A binder at this site on the Roadblock/LAMTOR2 domain-containing protein from Chloroflexota has a mixed surface to satisfy: leucines and isoleucines that offer hydrophobic contact lie among serines, charged side chains and exposed backbone that need hydrogen-bond partners. All structures and outcomes here were computed, and none comes from a binding measurement.

Target: MSTKNHRTTGSTPSPSLQRILEQARNKGGFQVSVLTSTEGLPIITTPSTYNSDLASAMVALLQKVSNEAQRQLGMSEVDEVTIRGRDHTRLVCRRIIVAEDELILVAIVPPGHAYRRVMNWAVREIRRALS

Starting antibody Fv: VH: QVQLKESGPGLVAPSQSLSITCTVSGFSLTSYGVHWVRQPPGKGLEWLGVIKLEGGKSYNSALMSRLSINRDNSKSQVFLKLNSLQTDDTAIYYCARLPSITIFYFDYWGQGTLVTVSA VL: DIQMTQSPASLSASVGETVTITCRASENINFNVAWYQHKQGKSPQLLVYNNNKLAEGVPSRFSGSGSGTQFSLKINSLQPEDFGSYYCQHFDFPSATFGGGTKLEIK

Predicted complex (target, then binder):
């Protein structure tokens, strides 16, 4: 019982990363949820048919904006970037750090939907699954 | 260079436990996940489980009641233990490296070690 | 949990022929299919990753394709060294699922 590697038959297995992103999309009513590397390489797209080239371009842009906010405006290390269009659609990006690796969780949030609780939940679940 | 090497008992009796050690070199166990895969004779590859970067574990659900994976980072070793052996646990056992959490394949594999479960 | 159904289970072909091996996923999946060659007495060798990316050093006669639930490995102009077993793999962190394998025998 002193080891942390013991599993019991009474436990439900942790959901996979694909499941976590699907659940986040459903909980938040997001149009799209994407988990990607810092280079913009997709890990998971929901829906699975989403054009990963667009997600890659958005991650690259948001990384550049984050770096400039830190350098030019003196912000502390940026862990979230939100861009809101005039139609109230939001692009939300969250940094997730696990050990030495960094991931970016991206959501496209339609008008009228709150996203913060769902994104926080998703980040926790992703961290737990990868640890 | 990156290497993984399995060391196992060769022959084990049914109902006993199997212990295999994967010794790695060329990388740190805190930076790369190490997975276990086996191949029974005449059959395909079967994923067994993983020990992750921060020490969390995940196991094949069909085997999780009998299977445990542990590591010793200072010795660069990963350990597979399978309890209550049956003859159908005879297989070549491999350890394999996942290069990062953004990579969907194993880039390096050990040479494999045959374990025979026989009375 | 996602299942990978690989076909055919065995295949005989002549040198110079083109063959195709398929995997069907039990639900839609993303960019996380890999293909391995596994020869007797050797470790599995990566051929294709991310559905259709050729691994370093793999001859261009190998190619991968597919999306959604249908994935294929194609081998053009078979060579004698291509005999062996082939496996598709789906990876949905933290776990991997292998197809049942295809044994390729050269006539």
């Amino acid at each position: 019982m002193s080891t942390k590697n013991h599993r019991t038959t009474g436990s439900t297995p942790s959901p996979s990363l694909q499941r976590i992103l699907e659940q986040a999309r459903n909980k938040g009513g997001f149009q799209v949820s994407v988990l990607t590397s810092t280079e913009g390489l997709p890990i998971i797209t929901t829906p699975s048919t989403y054009n990963s080239d667009l997600a890659s371009a958005m991650v690259a842009l948001l990384q550049k904006v984050s770096n400039e906010a830190q350098r030019q405006l003196g912000m502390s290390e940026v862990d979230e970037v939100t861009i809101r269009g005039r139609d109230h659609t939001r692009l939300v990006c969250r940094r997730i750090i696990v050990a030495e690796d960094e991931l970016i969780l991206v959501a496209i949030v339609p008008p009228g939907h709150a996203y913060r609780r769902v994104m926080n939940w998703a980040v926790r679940e992703i961290r737990r699954a990868l640890s | 260079q990156v290497q993984l090497k399995e060391s196992g008992p060769g022959l084990v009796a049914p109902s006993q436990s199997l212990s295999i050690t994967c010794t790695v070199s060329g990388f740190s166990l805190t930076s790369y996940g190490v997975h276990w895969v086996r191949q029974p004779p005449g059959k395909g590859l079967e994923w067994l489980g993983v020990i992750k970067l921060e020490g969390g574990k995940s196991y094949n659900s069909a085997l999780m009641s009998r299977l445990s994976i542990n590591r010793d980072n200072s010795k660069s070793q990963v350990f597979l233990k399978l309890n209550s052996l049956q003859t159908d646990d005879t297989a070549i056992y491999y350890c394999a490296r996942l290069p990062s959490i953004t990579i969907f394949y194993f880039d390096y594999w050990g040479q494999g070690t045959l374990v025979t479960v026989s009375a | 949990d996602i299942q990978m159904t690989q076909s055919p289970a065995s295949l005989s072909a002549s040198v110079g022929e083109t063959v195709t091996i398929t995997c069907r996923a039990s639900e839609n999946i993303n960019f996380n299919v890999a293909w391995y060659q596994h020869k007797q007495g050797k470790s599995p060798q990566l051929l294709v990753y991310n559905n259709n990316k050729l691994a370093e050093g793999v001859p261009s006669r190998f190619s991968g394709s597919g999306s959604g639930t249908q994935f294929s490995l194609k081998i053009n102009s078979l060579q004698p060294e291509d005999f062996g077993s082939y496996y598709c793999q789906h990876f949905d962190f933290p776990s991997a699922t292998f197809g049942g394998g295809t044994k390729l025998e050269i006539k």

Numbering runs sequentially along each chain. Antibody residues carry a VH or VL label, and unlabelled ones are the target's. At the start, CDR-H2 held the C-terminal Ser131, CDR-H3 lay against Ile43, Leu103 and Leu130, CDR-L1 covered Pro42 to Thr45, and CDR-L3 ran along Ser16 to Gln18.

The first variant, VH E54D with VL I29V/D92P, made the modelled interaction much weaker. No reliable complex emerged, so only the old contacts offer clues. VH Glu54 had hydrogen-bonded to Ser131, and VL Asp92 to Ser16 and the Gln18 backbone, while VL Ile29 was peripheral. Proline has no polar side chain and constrains the loop, which may have disrupted CDR-L3.

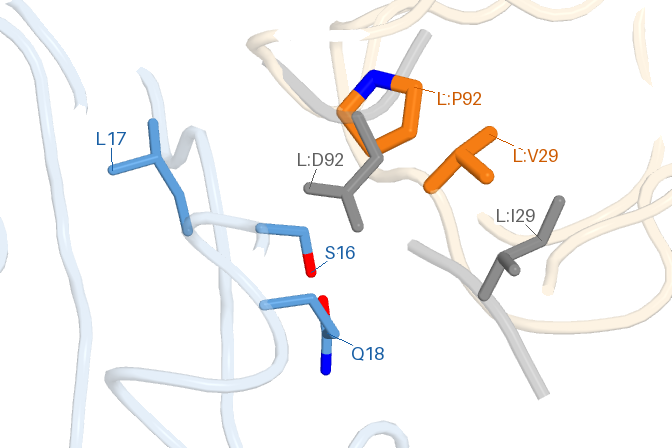
VL D92P and I29V near Ser16, Leu17 and Gln18, with old side chains gray, new ones orange and target residues blue. These views use one predicted model apiece and draw its polar contacts as dashes; the text goes by what most predictions agree on, which may be fewer bonds.

VH F104W with VL F31I/D92T also gave a far weaker predicted interaction and no dependable binding mode. VH Phe104 had rested on Ile43, and VL Phe31 on Pro42 and Ser52. Reshaping both hydrophobic contacts while removing the VL Asp92 carboxylate left several possible culprits.

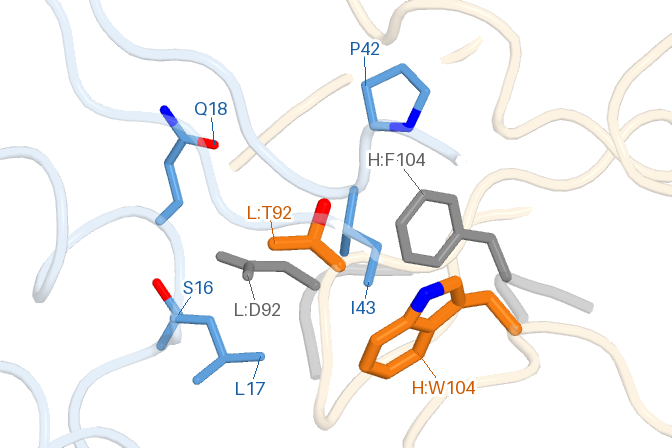
VL D92T and VH F104W with Ser16 to Gln18, Pro42 and Ile43.

With VH L53V/T102S, the modelled interaction got stronger, and this became the working design. VH Val53 kept leucine's contact with Ala99, while VH Ser102 only grazed Ser37 and Ile43, where threonine had packed. Smaller side chains may have let the loops settle, but the contacts show no clear gain.

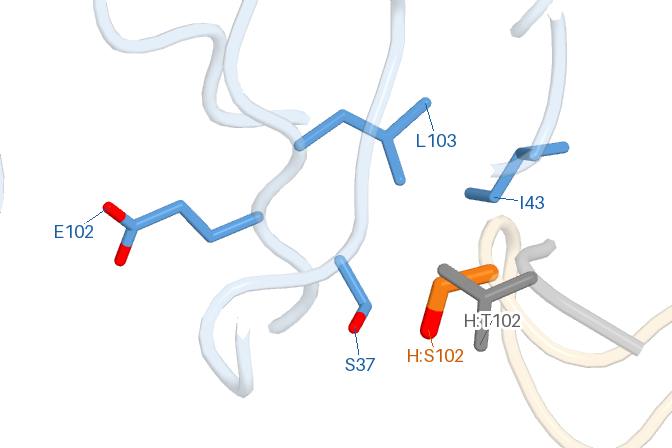
VH T102S among Ser37, Ile43, Glu102 and Leu103.

VL N28D/D92R weakened the predicted interaction. VL position 28 stayed marginal, near Ser48. VL Arg92 still touched Gln18 but lost aspartate's hydrogen bonds, the antibody shifted, and VL Phe93 lost its backbone pairing with Leu17. A long cationic donor is probably a poor substitute for a short acceptor here.

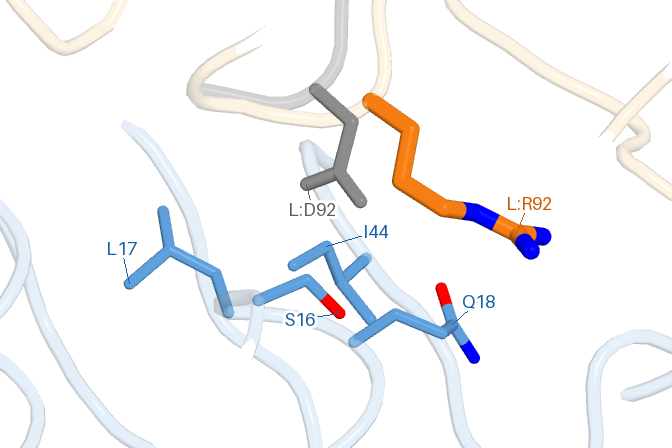
VL D92R beside Ser16, Leu17, Gln18 and Ile44.

The modelled interaction was also weaker with VH V53L/E54K/S102N. The restored VH Leu53 only skimmed Ala99, and VH Lys54 kept the backbone pairing with Ser131 but lost glutamate's additional hydrogen bond. VH Asn102 added no firm contact, and VL Phe31 slipped off Ser52.

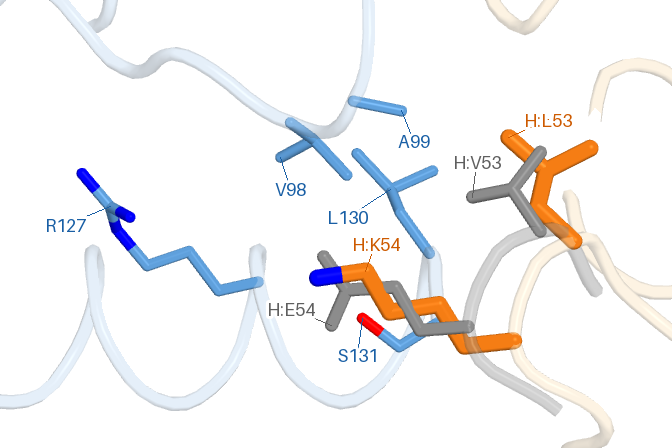
VH E54K and V53L near Val98, Ala99, Arg127, Leu130 and Ser131.

VH E54K/S58N with VL F93A strengthened the predicted interaction and became the working design. VH Lys54 behaved as before, so that mutation alone was unlikely to explain the previous loss. VH Asn58 came within brushing distance of Pro13. VL Ala93 gave up Leu130 but kept its contact and backbone pairing with Leu17, while VL Asp92 gained a bond to the Leu17 backbone. Removing the ring may have let CDR-L3 sit closer, although no variant isolated this.

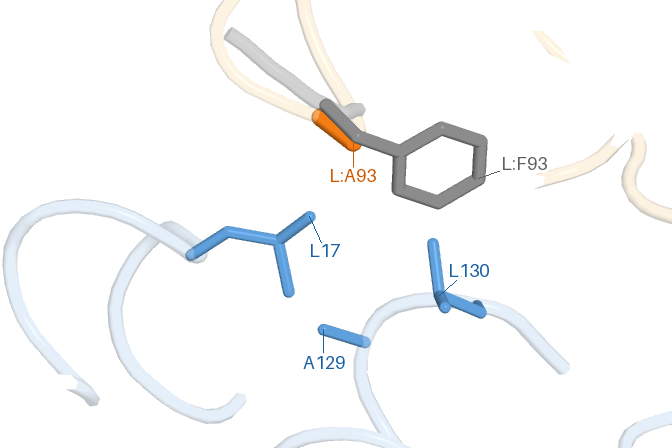
VL F93A beside Leu17, Ala129 and Leu130.

VL N32E/A93I made the modelled interaction weaker. VL Asn32 had hydrogen-bonded to the Ile43 backbone, whereas glutamate found no steady partner. VL Ile93 made the same contacts as alanine, but the new bond from VL Asp92 to Leu17 disappeared, consistent with bulk hindering the loop's approach.

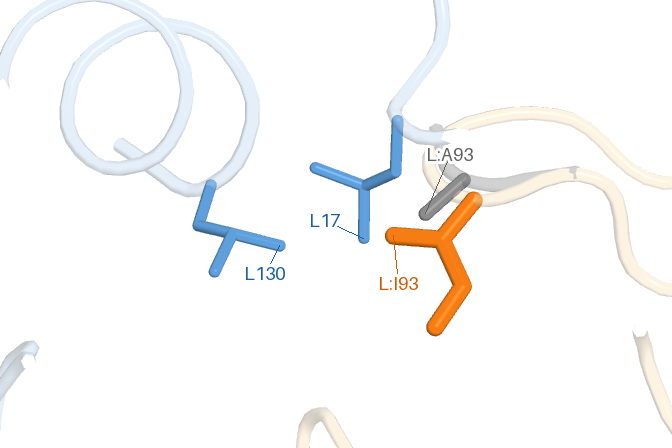
VL A93I with Leu17 and Leu130.

Predicted binding fell with VL F31Y/D92N. VL Tyr31 stayed on Pro42 and traded Ser52 for a hydrogen bond to Asp53. VL Asn92, despite resembling aspartate in shape, lost the bonds to Ser16, Leu17 and Gln18, suggesting that this segment prefers a charged acceptor. The salt bridge between VL Glu27 and Arg19 also went.

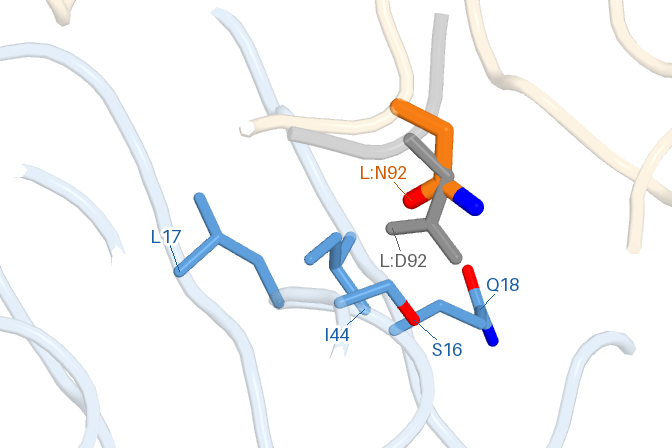
VL D92N against Ser16, Leu17, Gln18 and Ile44.

VH K54H with VL N28H left the modelled interaction essentially unchanged and was not kept. VH His54 retained the backbone pairing and added a hydrogen bond to Ser131. VL His28 exchanged a backbone bond with Gln18 for contact with Ser48, so gains and losses may have cancelled.

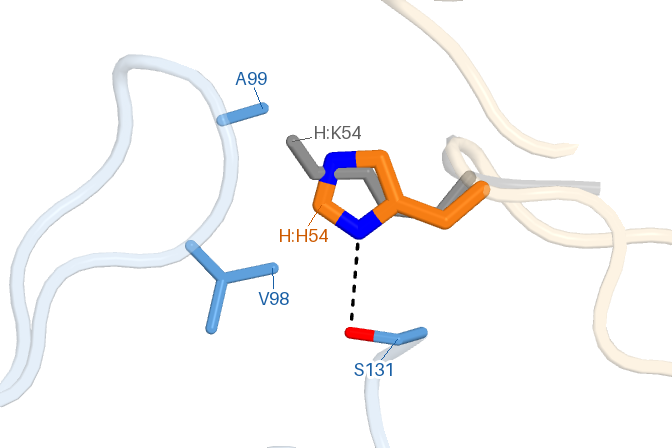
VH K54H near Val98, Ala99 and Ser131.

A much weaker predicted interaction followed VH K54W/I101K with VL D92S, and the complex could not be placed reliably. VH Ile101 had nestled among Val98, Leu103 and Leu130, an unpromising setting for lysine's charge even with Asp101 nearby. The variant also removed the VL Asp92 carboxylate and put a large ring where VH Lys54 met Ser131.

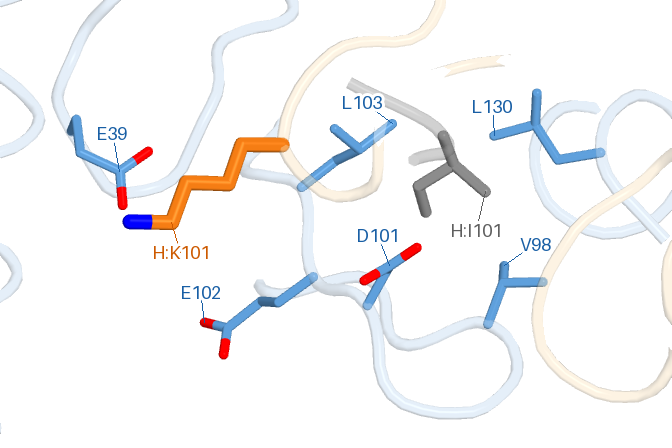
VH I101K, laid onto the earlier design's pose, among Glu39, Val98, Asp101, Glu102, Leu103 and Leu130.

VH K57N/S100N with VL F31L weakened the modelled interaction. The VH mutations changed little, with position 57 still free of the target and position 100 just skirting Asp101. VL Leu31 lost phenylalanine's contacts with Pro42 and Ser52, suggesting that this surface needs the reach of a ring.

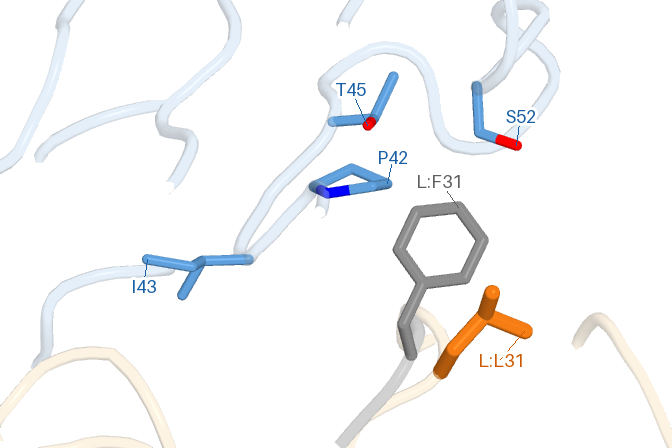
VL F31L facing Pro42, Ile43, Thr45 and Ser52.

With VH Y59D/I101M/F104D, the predicted interaction became far weaker. VH position 59 had no steady contact either way. VH Met101 kept the backbone bond to Asp101 and contact with Leu130, but lost Val98 and Leu103. VH Asp104 abandoned Ile43, as might be expected when a charge replaces a hydrophobic ring.

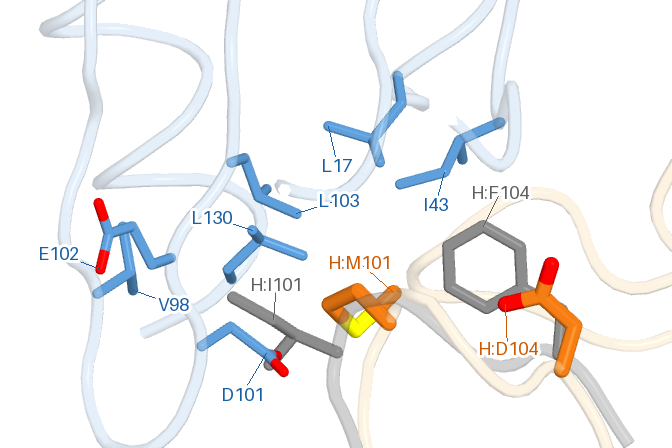
VH I101M and F104D with Leu17, Ile43, Val98, Asp101 to Leu103 and Leu130.

VH S102L with VL K53R/D92R sharply weakened the modelled interaction, leaving no trustworthy complex. VH Ser102 had sat against Ser37, where leucine may be too large, and VL Lys53 had only brushed Leu41. Arginine again displaced VL Asp92 from its network of hydrogen bonds.

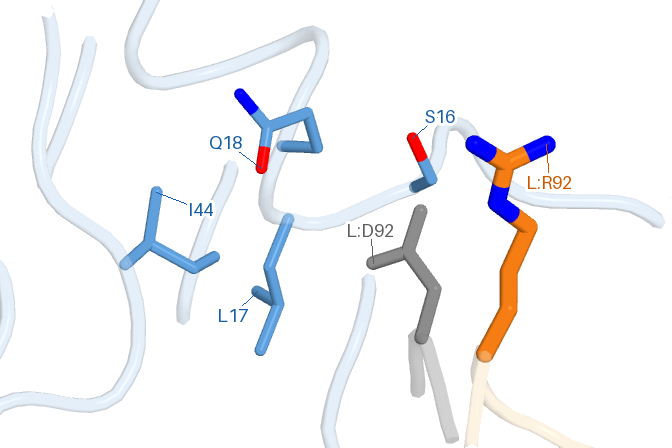
VL D92R alongside Ser16, Leu17, Gln18 and Ile44.

VH G33T/I101L with VL S95L made the predicted interaction stronger and became the working design. VH Thr33 just reached Leu130, and VL Leu95 made a new contact with Ser16. VH Leu101 kept Val98 and the backbone bond to Asp101 while releasing Leu103 and Leu130. CDR-H2 also rearranged: VH Lys52 swapped its bond to the Ala129 backbone for bonds to Ser14 and the Arg128 backbone, and VH Val53 left Ala99 to pair with the Ser131 backbone. The benefit cannot be assigned to one mutation.

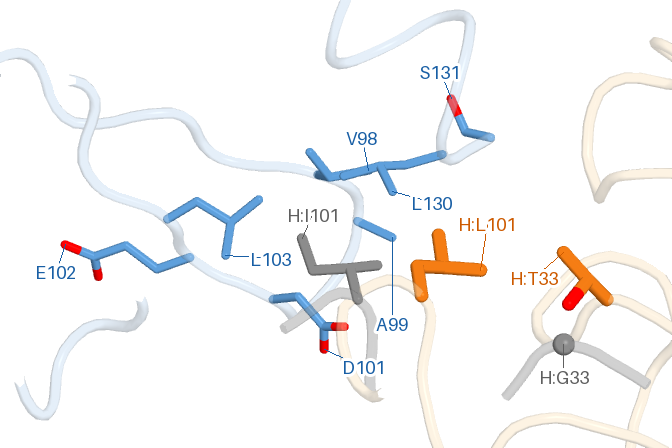
VH I101L and G33T near Val98, Ala99, Asp101 to Leu103, Leu130 and Ser131.

VH S100D with VL N50Y/A93K left the modelled interaction far weaker. VH Ser100 had hydrogen-bonded to Asp101, and aspartate replaced that bond with a probably repulsive pairing of like charges. VL Tyr50 gained contacts with Leu41 and the Pro42 backbone, and VL Lys93 reached Leu130, though this put a charged side chain among leucines. VH Val53 lost its pairing with Ser131.

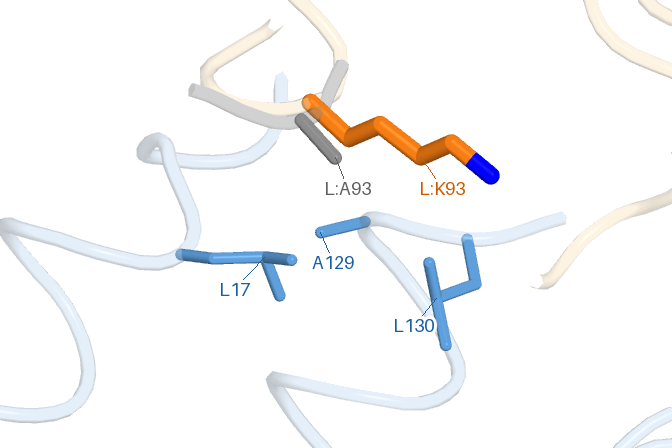
VL A93K beside Leu17, Ala129 and Leu130.

The best design therefore carried VH G33T/L53V/E54K/S58N/I101L/T102S and VL F93A/S95L. Its interface was confidently modelled, and its predicted interaction was far stronger than the starting design's.

Final Fv: VH: QVQLKESGPGLVAPSQSLSITCTVSGFSLTSYTVHWVRQPPGKGLEWLGVIKVKGGKNYNSALMSRLSINRDNSKSQVFLKLNSLQTDDTAIYYCARLPSLSIFYFDYWGQGTLVTVSA VL: DIQMTQSPASLSASVGETVTITCRASENINFNVAWYQHKQGKSPQLLVYNNNKLAEGVPSRFSGSGSGTQFSLKINSLQPEDFGSYYCQHFDAPLATFGGGTKLEIK

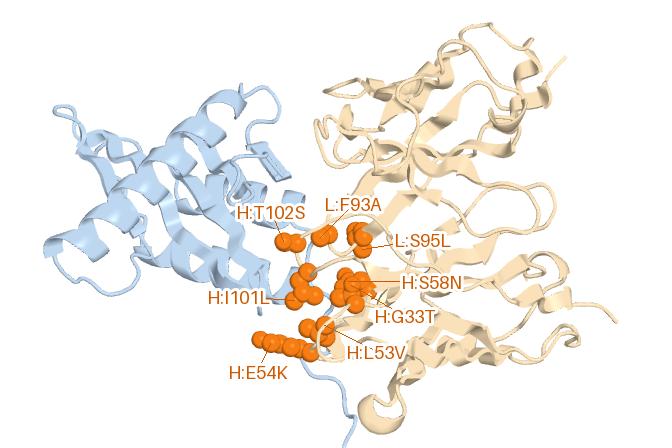
The whole final complex, with the target pale blue, the binder pale orange and side chains that differ from the start as orange spheres.

For this target, the predictions favor hydrogen bonds to exposed backbone, flanked by well-fitted hydrophobic contacts. Ser16 to Gln18 was best served by aspartate at VL 92 and a small residue at VL 93, with leucine at VL 95 against Ser16. Every variant replacing VL Asp92 fared worse, though always with other mutations present. Pro42 and Ile43 suited phenylalanines at VL 31 and VH 104, with VL Asn32 bonding to the backbone. Around Val98 and Asp101, the preferred arrangement was a branched aliphatic residue at VH 101 between serines at VH 100 and 102. The C-terminus was held by VH Lys52 and the backbone of VH 53 and 54, with some side-chain freedom at 54. The models suggest avoiding an acid facing Asp101, charges at VH 101 or 104, and extra bulk at VL 93 or VH 102.